# Side-chain changes in a minibinder against a dUTPase-like domain-containing protein

Target, a dUTPase-like domain-containing protein: MNEKINVNPMIVRKLGLVKFGKYTEIQQVGIDLTIAEDVYLKHSEHKAVRLNEIVSVPDEMFALIFSRSTFNRQGILITSTVFEPGWRGIPTVSIYNLSGVDISIVKDTRIAQIIFFKADAASVYNGQYQNQFLEGENEK

Starting binder: SEEERQDELYRTFLRVLSGMNSESVARLLDGQQEAQEEAAGGGVDPQEVVDIALLIRAAQLVLRRQARERARRQ

Predicted starting complex, target first:
Amino acid sequence: MNEKINVNPMIVRKLGLVKFGKYTEIQQVGIDLTIAEDVYLKHSEHKAVRLNEIVSVPDEMFALIFSRSTFNRQGILITSTVFEPGWRGIPTVSIYNLSGVDISIVKDTRIAQIIFFKADAASVYNGQYQNQFLEGENEK
Amino acid sequence: SEEERQDELYRTFLRVLSGMNSESVARLLDGQQEAQEEAAGGGVDPQEVVDIALLIRAAQLVLRRQARERARRQ
Repeated sequence: MNEKINVNPMIVRKLGLVKFGKYTEIQQVGIDLTIAEDVYLKHSEHKAVRLNEIVSVPDEMFALIFSRSTFNRQGILITSTVFEPGWRGIPTVSIYNLSGVDISIVKDTRIAQIIFFKADAASVYNGQYQNQFLEGENEK
Repeated sequence: SEEERQDELYRTFLRVLSGMNSESVARLLDGQQEAQEEAAGGGVDPQEVVDIALLIRAAQLVLRRQARERARRQ
């Protein structure tokens, strides 16, 4: 049984599908992504937060972002969506503070993990969030 | 050995890129050519410089093969 379902994260990095920052980190099957700014959440509060990394999903792949277990164990839920074939931009994730106390997460903390997969896709991304948070026009 | 690492990496790049359409490969190539130019300014891990060069070479080969295939179908 030698079938692989994910794209090796070292290859994801080398292909430039994730633009690494200083604290971006390769894990066993994915890449830990980092929060772009300090965030403060009162108990029961939630916020959408921007990450540091630029993600480029080829037409032949898709990606998923998952929360890190460290945060789950504290009652901090980090959620995201499917990153579809052809999407390029800086991801946003939602952080829900269900811990019962006020929390702070400092800039550049690794908060979520992205995993890339080969896609059997119905179509490529053609939506309004293309190039999200990229500065200026990106015609490359 | 470093030679074995590079050979395996190059073969992996070829395999992955060959499964991608020409527009996707061209975008990757453009990005890596920019990375190569930035690396020429110094301050970049020497192994990363080598890997960028391997990817550029693989992407160029894949694009040439894909262009030849399109011409054959016309």

All structures and binding effects described here were predicted by computation, and none was measured in the laboratory.

## Helix 3 and the start of helix 2

Predicted affinity following the binder mutation Leu55Val turned out higher than that of the starting design. Both leucine and valine at this helix 3 position rested against target Leu15. The new contacts appeared elsewhere: binder Val16 also reached that leucine, and binder Ser24 formed a hydrogen bond to the backbone of target Asp59. Valine is one carbon smaller than leucine, so it may have let the binder settle closer while preserving the hydrophobic contact. This variant became the reference, the best design so far, on which further mutations were made and judged.

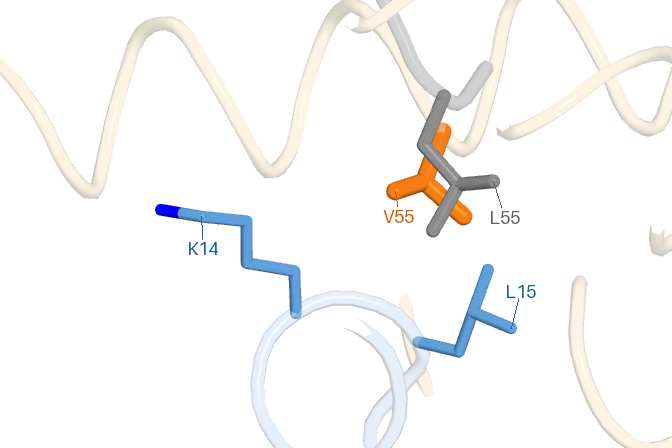
Leu55Val beside target Lys14 and Leu15, with the old side chain in gray, the new one in orange and target residues in blue. Dashes in these pictures mark polar contacts in a single prediction; some don't hold up in repeat predictions, and the text doesn't count them.

The Glu23Arg variant was classed as affinity-enhancing in the predictions. Binder Glu23, in helix 2, had held its negative charge near target Asp59, and arginine replaced that repulsion with a salt bridge. Binder Arg27 gave up its own bridge to the same aspartate, while binder Asn21, Ser24 and Gln32 gained packing against target Asp59, Pro58 and Leu15, respectively. Since one salt bridge replaced another, the benefit probably came from relief of the repulsion and the closer fit. Arg23 joined Val55 in the reference.

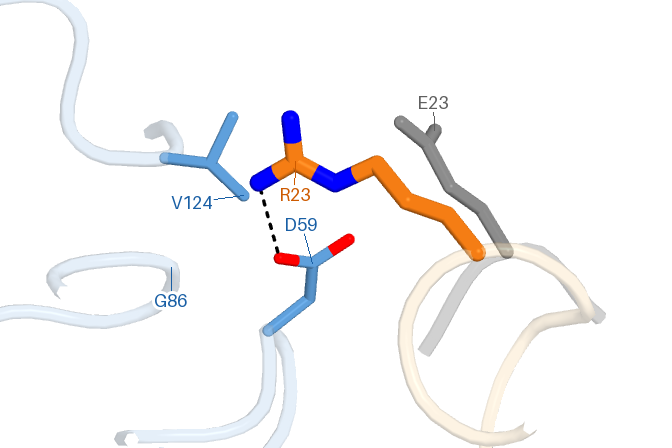
Glu23Arg with target Asp59, Gly86 and Val124.

Relative to the reference, Asn21Tyr greatly reduced predicted binding. Binder Asn21, in the loop before helix 2, had lain against target Asp59 and hydrogen-bonded to it, while its backbone bonded to target Glu60. The tyrosine variant could not be placed reliably on the target, so its contacts were unknown. A bulky aromatic ring plausibly could not reproduce the short-range polar fit of a small amide. Asn21 was retained.

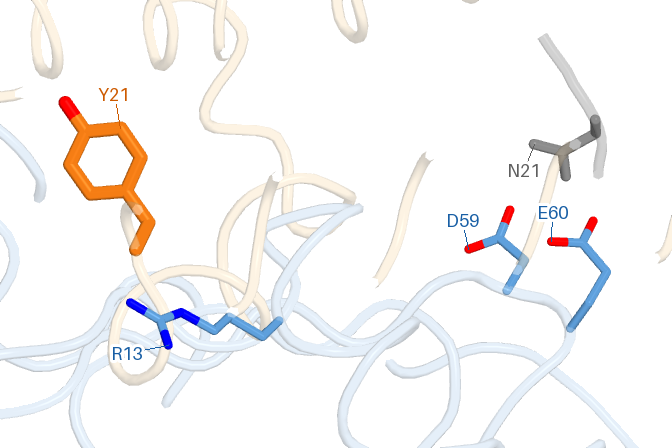
Asn21Tyr laid onto the pose of the reference, with target Arg13, Asp59 and Glu60.

## Along helices 1 and 2

Computed affinity following Gln32Met was essentially unchanged. In helix 2, binder Gln32 had touched target Leu15 and made a hydrogen bond to the backbone of target Lys14. Methionine kept the nonpolar contact but had no amide for the hydrogen bond. Either that bond contributed little or the more hydrophobic side chain made up for it. The reference kept glutamine.

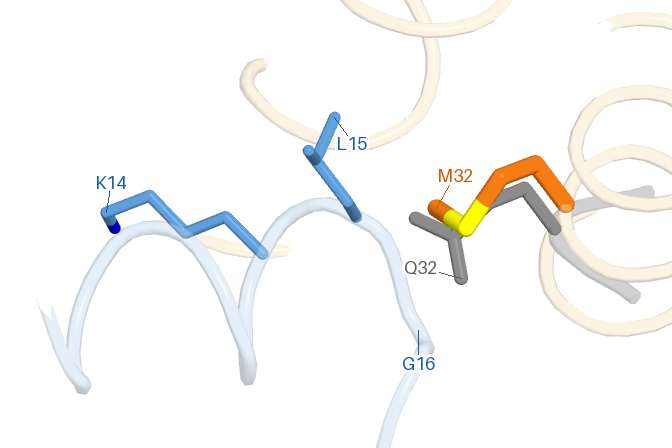
Gln32Met with target Lys14, Leu15 and Gly16.

The double variant Leu9Tyr and Gly19Ser, both in helix 1, was predicted to preserve affinity. Binder Leu9 had leaned on target Lys14, and the larger tyrosine reached target Ile11 as well. Binder position 19 only grazed target Glu60, whether as glycine or serine. Elsewhere, binder Asp51 gained packing against target Lys14 and binder Arg5 no longer lay near that lysine's like charge, but binder Gln32 lost its packing against target Leu15. These shifts may have offset one another, and neither mutation was carried forward.

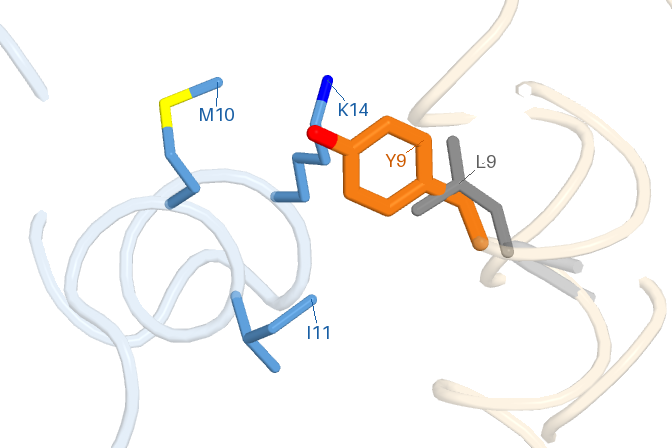
Leu9Tyr from the double variant, with target Met10, Ile11 and Lys14.

Asp7Arg did essentially nothing to modelled binding. Neither side chain at this helix 1 position made a lasting contact with the target. Even a full charge reversal can matter little when no partner lies nearby, which was the likely situation here. The reference stayed as it was.

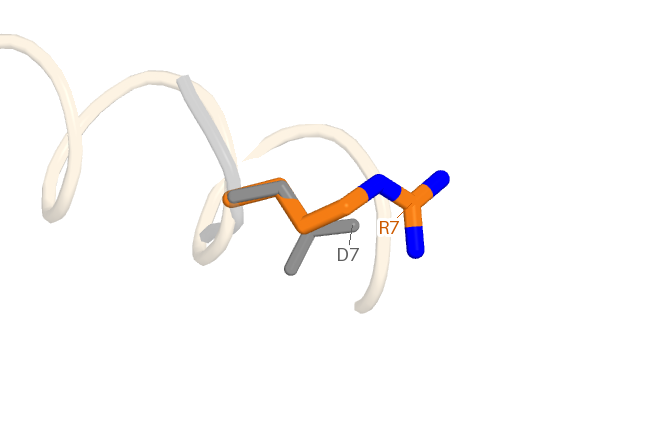
Asp7Arg, with no target residue close enough to be drawn.

After Glu38Gln, predicted affinity came out about the same. Binder Glu38, in helix 2, had formed a salt bridge with target Lys19, whereas the neutral glutamine scarcely reached the lysine. The bridge therefore seemed to contribute little, as often happens when water competes for both charges. Glu38 remained in the reference.

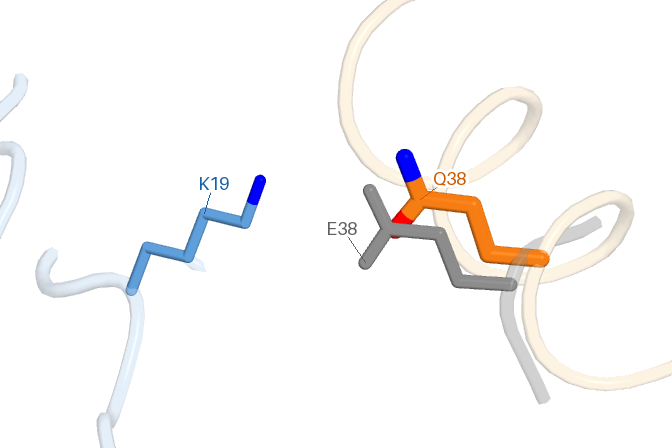
Glu38Gln with target Lys19.

Leu9Tyr alone was also computed to be affinity-preserving. Tyrosine again added target Ile11 to the existing contact with target Lys14. As before, binder Asp51 gained packing against that lysine and binder Gln32 lost its packing against target Leu15. The extra reach of the ring apparently brought no net benefit, and it now seemed unlikely that Gly19Ser had masked a gain in the double variant. Leu9 was kept.

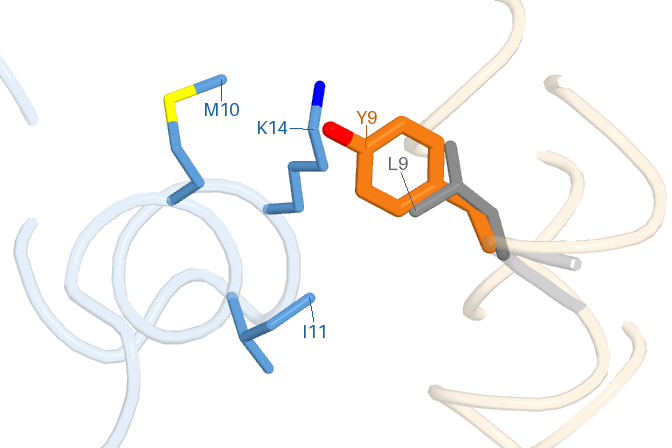
Leu9Tyr as a single mutation, with target Met10, Ile11 and Lys14.

Together, Glu34Arg and Val44Ser had almost no effect on predicted binding. Binder Glu34, in helix 2, had no persistent partner on the target, and its replacement brought a positive charge near target Arg88. Binder position 44, in a loop, made no stable contact as either valine or serine. Any repulsion between the arginines was probably mild, although the two mutations were not examined separately. Neither was adopted.

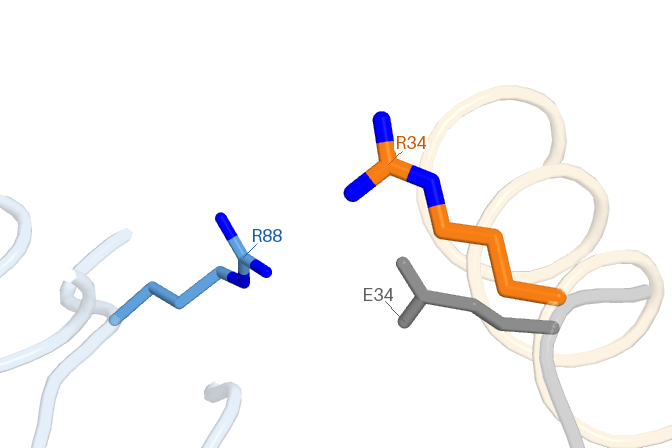
Glu34Arg with target Arg88.

Modelled affinity following Glu38Asp turned out unchanged. Aspartate preserved the negative charge but was shorter by one methylene group, and the salt bridge to target Lys19 dwindled to a marginal contact. Removing the charge and shortening its reach had now given the same result, strengthening the inference that this bridge was dispensable. The reference again kept glutamate.

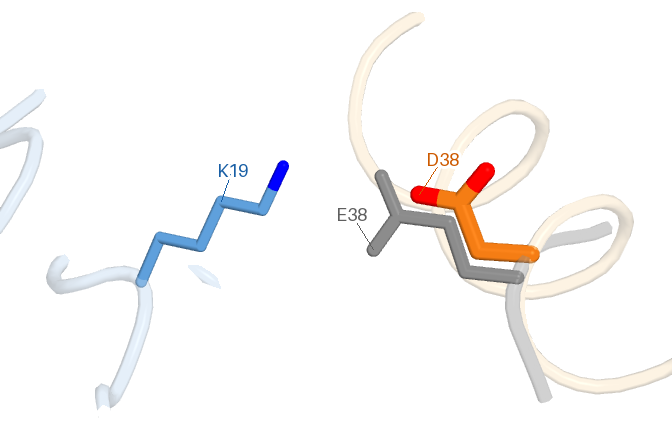
Glu38Asp with target Lys19.

The Gln32Ala variant was classed as neutral for predicted affinity. Trimming the side chain to a methyl group removed both the hydrogen bond to the backbone of target Lys14 and the contact with target Leu15. Alanine offered no contact in return, so the simplest reading of this variant and Gln32Met was that binder position 32 added little despite touching the target. The mutation was set aside.

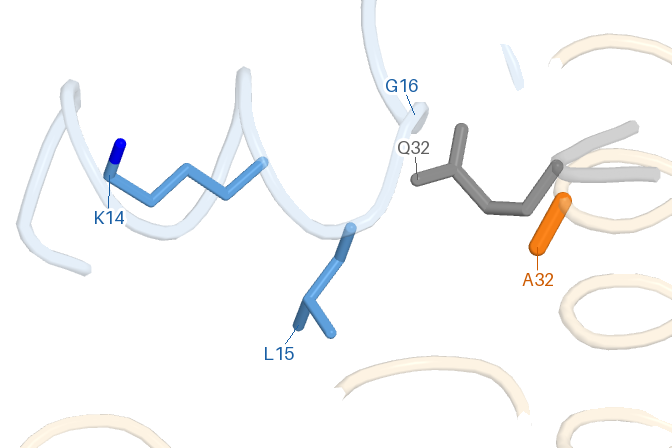
Gln32Ala with target Lys14, Leu15 and Gly16.

## Across the three helices

Compared with the reference, the combination of Val16Leu and Asp51Ala reduced predicted binding. In helix 1, binder Val16 had only brushed target Leu15 and Met61, and leucine made similarly faint contacts with target Ile11, Leu15 and Lys118. In helix 3, binder Ala51 touched target Lys14 but could not form the salt bridge that aspartate had made. Binder Arg5 also ceased to lie near that lysine. Loss of the bridge was a plausible cause of the decline, but the larger leucine could also have contributed. Both mutations were dropped.

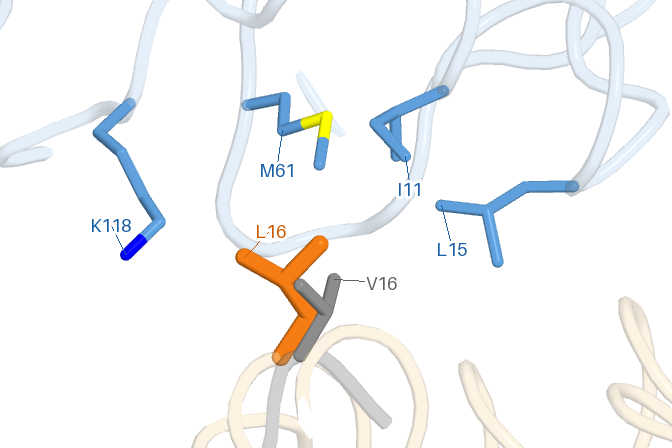
Val16Leu with target Ile11, Leu15, Met61 and Lys118.

Computed affinity following Ser24Glu turned out far lower. Binder Ser24, in helix 2, had nestled against target Pro58 and hydrogen-bonded to target Glu60 and the backbone of target Asp59. Glutamate kept the proline contact and the backbone bond, but lost the bond to Glu60 and pressed a negative charge against Asp59.

The surroundings shifted too. Binder Met20 and Asn21 lost packing against target Glu60 and Asp59, respectively, and binder Arg27 came near the like charge of target Arg88. Binder Val16 regained its contact with target Leu15 and binder Arg5 moved clear of target Lys14, evidently without compensating. This acidic target loop appeared to suit a small, neutral hydrogen-bonding partner, and Ser24 was retained.

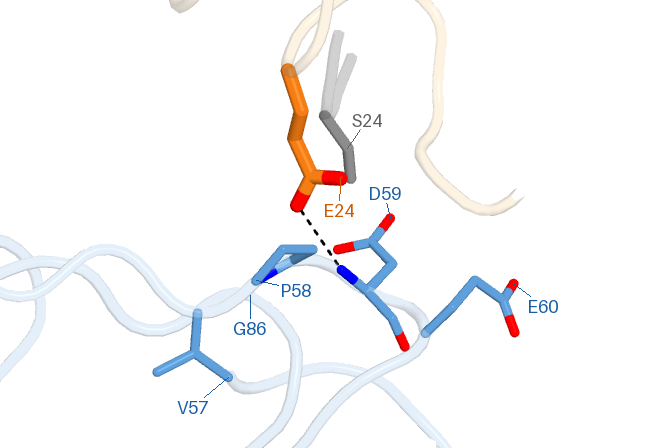
Ser24Glu with target Val57, Pro58, Asp59, Glu60 and Gly86.

The Arg15Glu variant was predicted to leave affinity intact. Binder position 15, in helix 1, had no consistent contact with the target before or after the mutation. As at binder position 7, the reversed charge presumably lay too far away to matter, and the reference was unchanged.

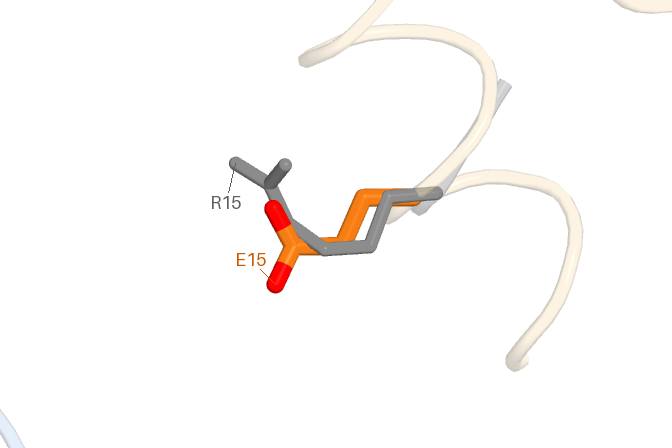
Arg15Glu, with no target residue near enough to be shown.

The effect of Val55Ile on modelled binding was to weaken it. Binder Val55 had contacted target Leu15, and isoleucine, one carbon larger, touched target Lys14 as well. Binder Gln32 exchanged its packing against target Leu15 for a hydrogen bond to that residue's backbone, and binder Glu38 lost its bridge to target Lys19. Earlier variants had lost those two contacts without penalty, so they were more likely signs of an altered fit than its cause. With both leucine and isoleucine faring worse than valine, space here appeared limited. Val55 stayed.

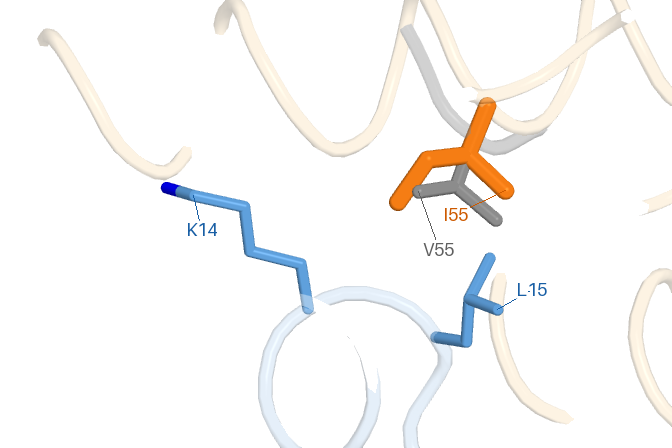
Val55Ile with target Lys14 and Leu15.

Predicted affinity following Leu28Ile and Asp30Ala, made together in helix 2, came out higher. Binder Leu28 had rested against target Leu15, and isoleucine kept that contact while adding target Leu17. Binder position 30 had no regular contact with the target as either aspartate or alanine. Isoleucine branches closer to the backbone and may have matched the two leucines better, while alanine generally favors a helix more than aspartate does. Neither mutation was tried alone, so the gain belonged to the pair, and both entered the reference.

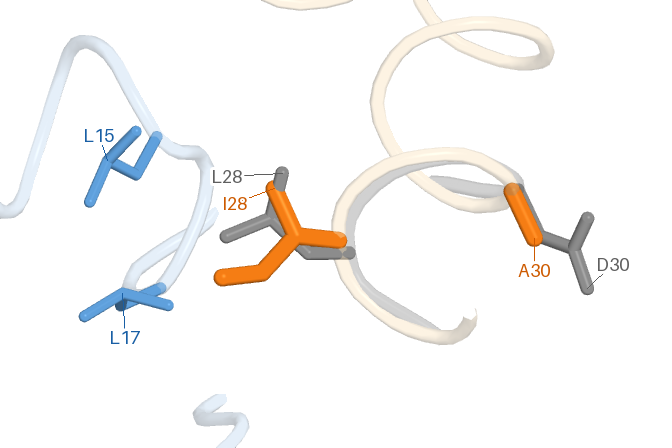
Leu28Ile and Asp30Ala with target Leu15 and Leu17.

The variant combining Arg15Glu and Gln47Glu was computed to be affinity-preserving. Neither binder position, in helices 1 and 3 respectively, engaged the target steadily with its old or new side chain. The pair made the binder more negative, so the result suggested that overall charge mattered less than the placement of individual charges. Neither mutation was kept.

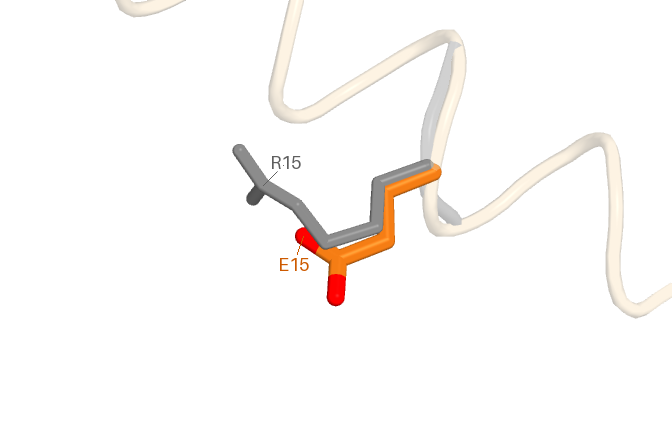
Arg15Glu from the double variant, with no target residue close enough to be drawn.

Relative to the reference, Ser24Arg with Val55Tyr sharply reduced predicted binding. Binder Ser24 had fitted against target Pro58, Asp59 and Glu60, and binder Val55 against target Leu15. No dependable bound arrangement emerged for the variant, so new contacts could not explain the result. Arginine's charge might have suited the acidic loop, but both mutations added bulk where larger residues had already fared poorly. Crowding at either site or both was a reasonable inference, and the pair was rejected.

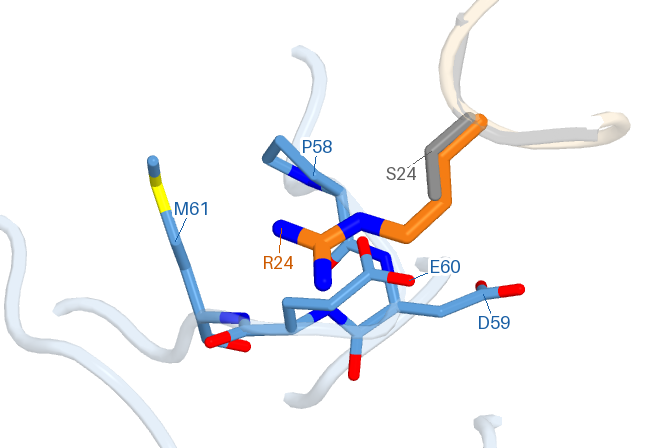
Ser24Arg laid onto the pose of the reference, with target Pro58, Asp59, Glu60 and Met61.

Following Asp51Glu, expected affinity turned out about the same. Binder Asp51 had formed a salt bridge with target Lys14. The longer glutamate kept that bridge, lay along the lysine and also paired with target Arg13. The added contacts may have been offset by the cost of ordering a more flexible side chain. Either acid seemed adequate, and the reference kept aspartate.

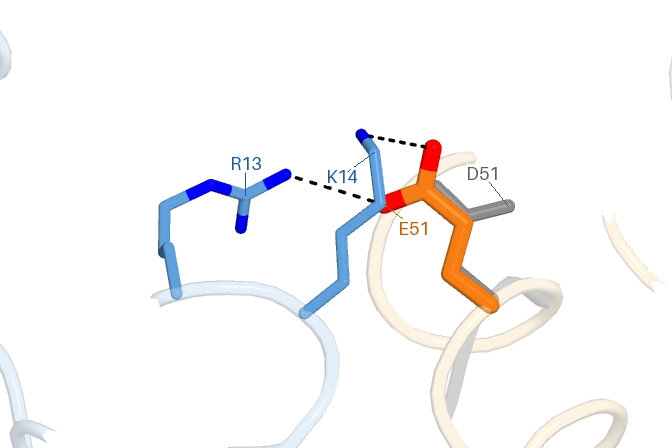
Asp51Glu with target Arg13 and Lys14.

## The interface as a whole

The best design carried Glu23Arg, Leu28Ile, Asp30Ala and Leu55Val. Its predicted binding was far better than that of the starting binder, and its interface was modelled with confidence.

Final binder: SEEERQDELYRTFLRVLSGMNSRSVARILAGQQEAQEEAAGGGVDPQEVVDIALVIRAAQLVLRRQARERARRQ

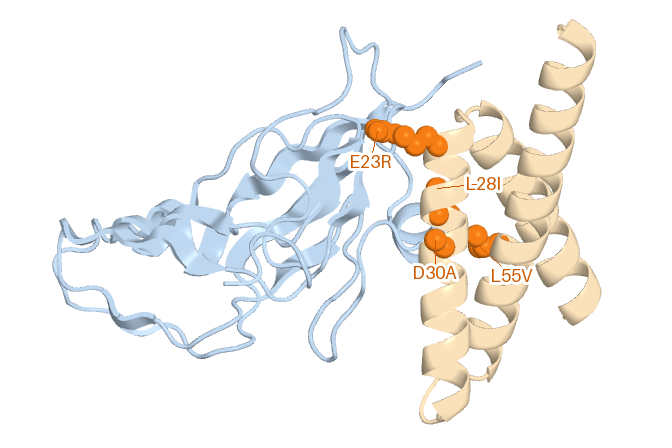
The final complex, with the target in pale blue, the binder in pale orange and the side chains that differ from the start as orange spheres.

At the target's acidic loop, Pro58 to Glu60, the predictions favored compact, neutral hydrogen-bonding residues with a positive charge beside them, supplied by binder Asn21, Ser24 and Arg23. They disfavored an acid at binder position 23 or 24 and tyrosine at 21. Every large predicted loss involved a bigger side chain at position 21 or 24.

Around target Leu15 and Leu17, the predictions favored hydrophobic side chains of closely matched size and shape: valine rather than leucine or isoleucine at binder position 55, and isoleucine at 28, tested only together with Ala30. Target Lys14 was served equally by either acid at binder position 51, and keeping that charge appeared prudent, although it was removed only in a double variant. Binder Thr12, Phe13 and Met20 provided further packing, and binder Glu48 paired with target Arg13, but these positions were never varied.

The substitutions tried at binder positions 7, 9, 15, 19, 32, 34, 38, 44 and 47 made little predicted difference, even where they added or removed contacts. Overall, the predictions favored a binder that met the acidic loop with small polar groups and a complementary charge, and covered target Leu15 without crowding it.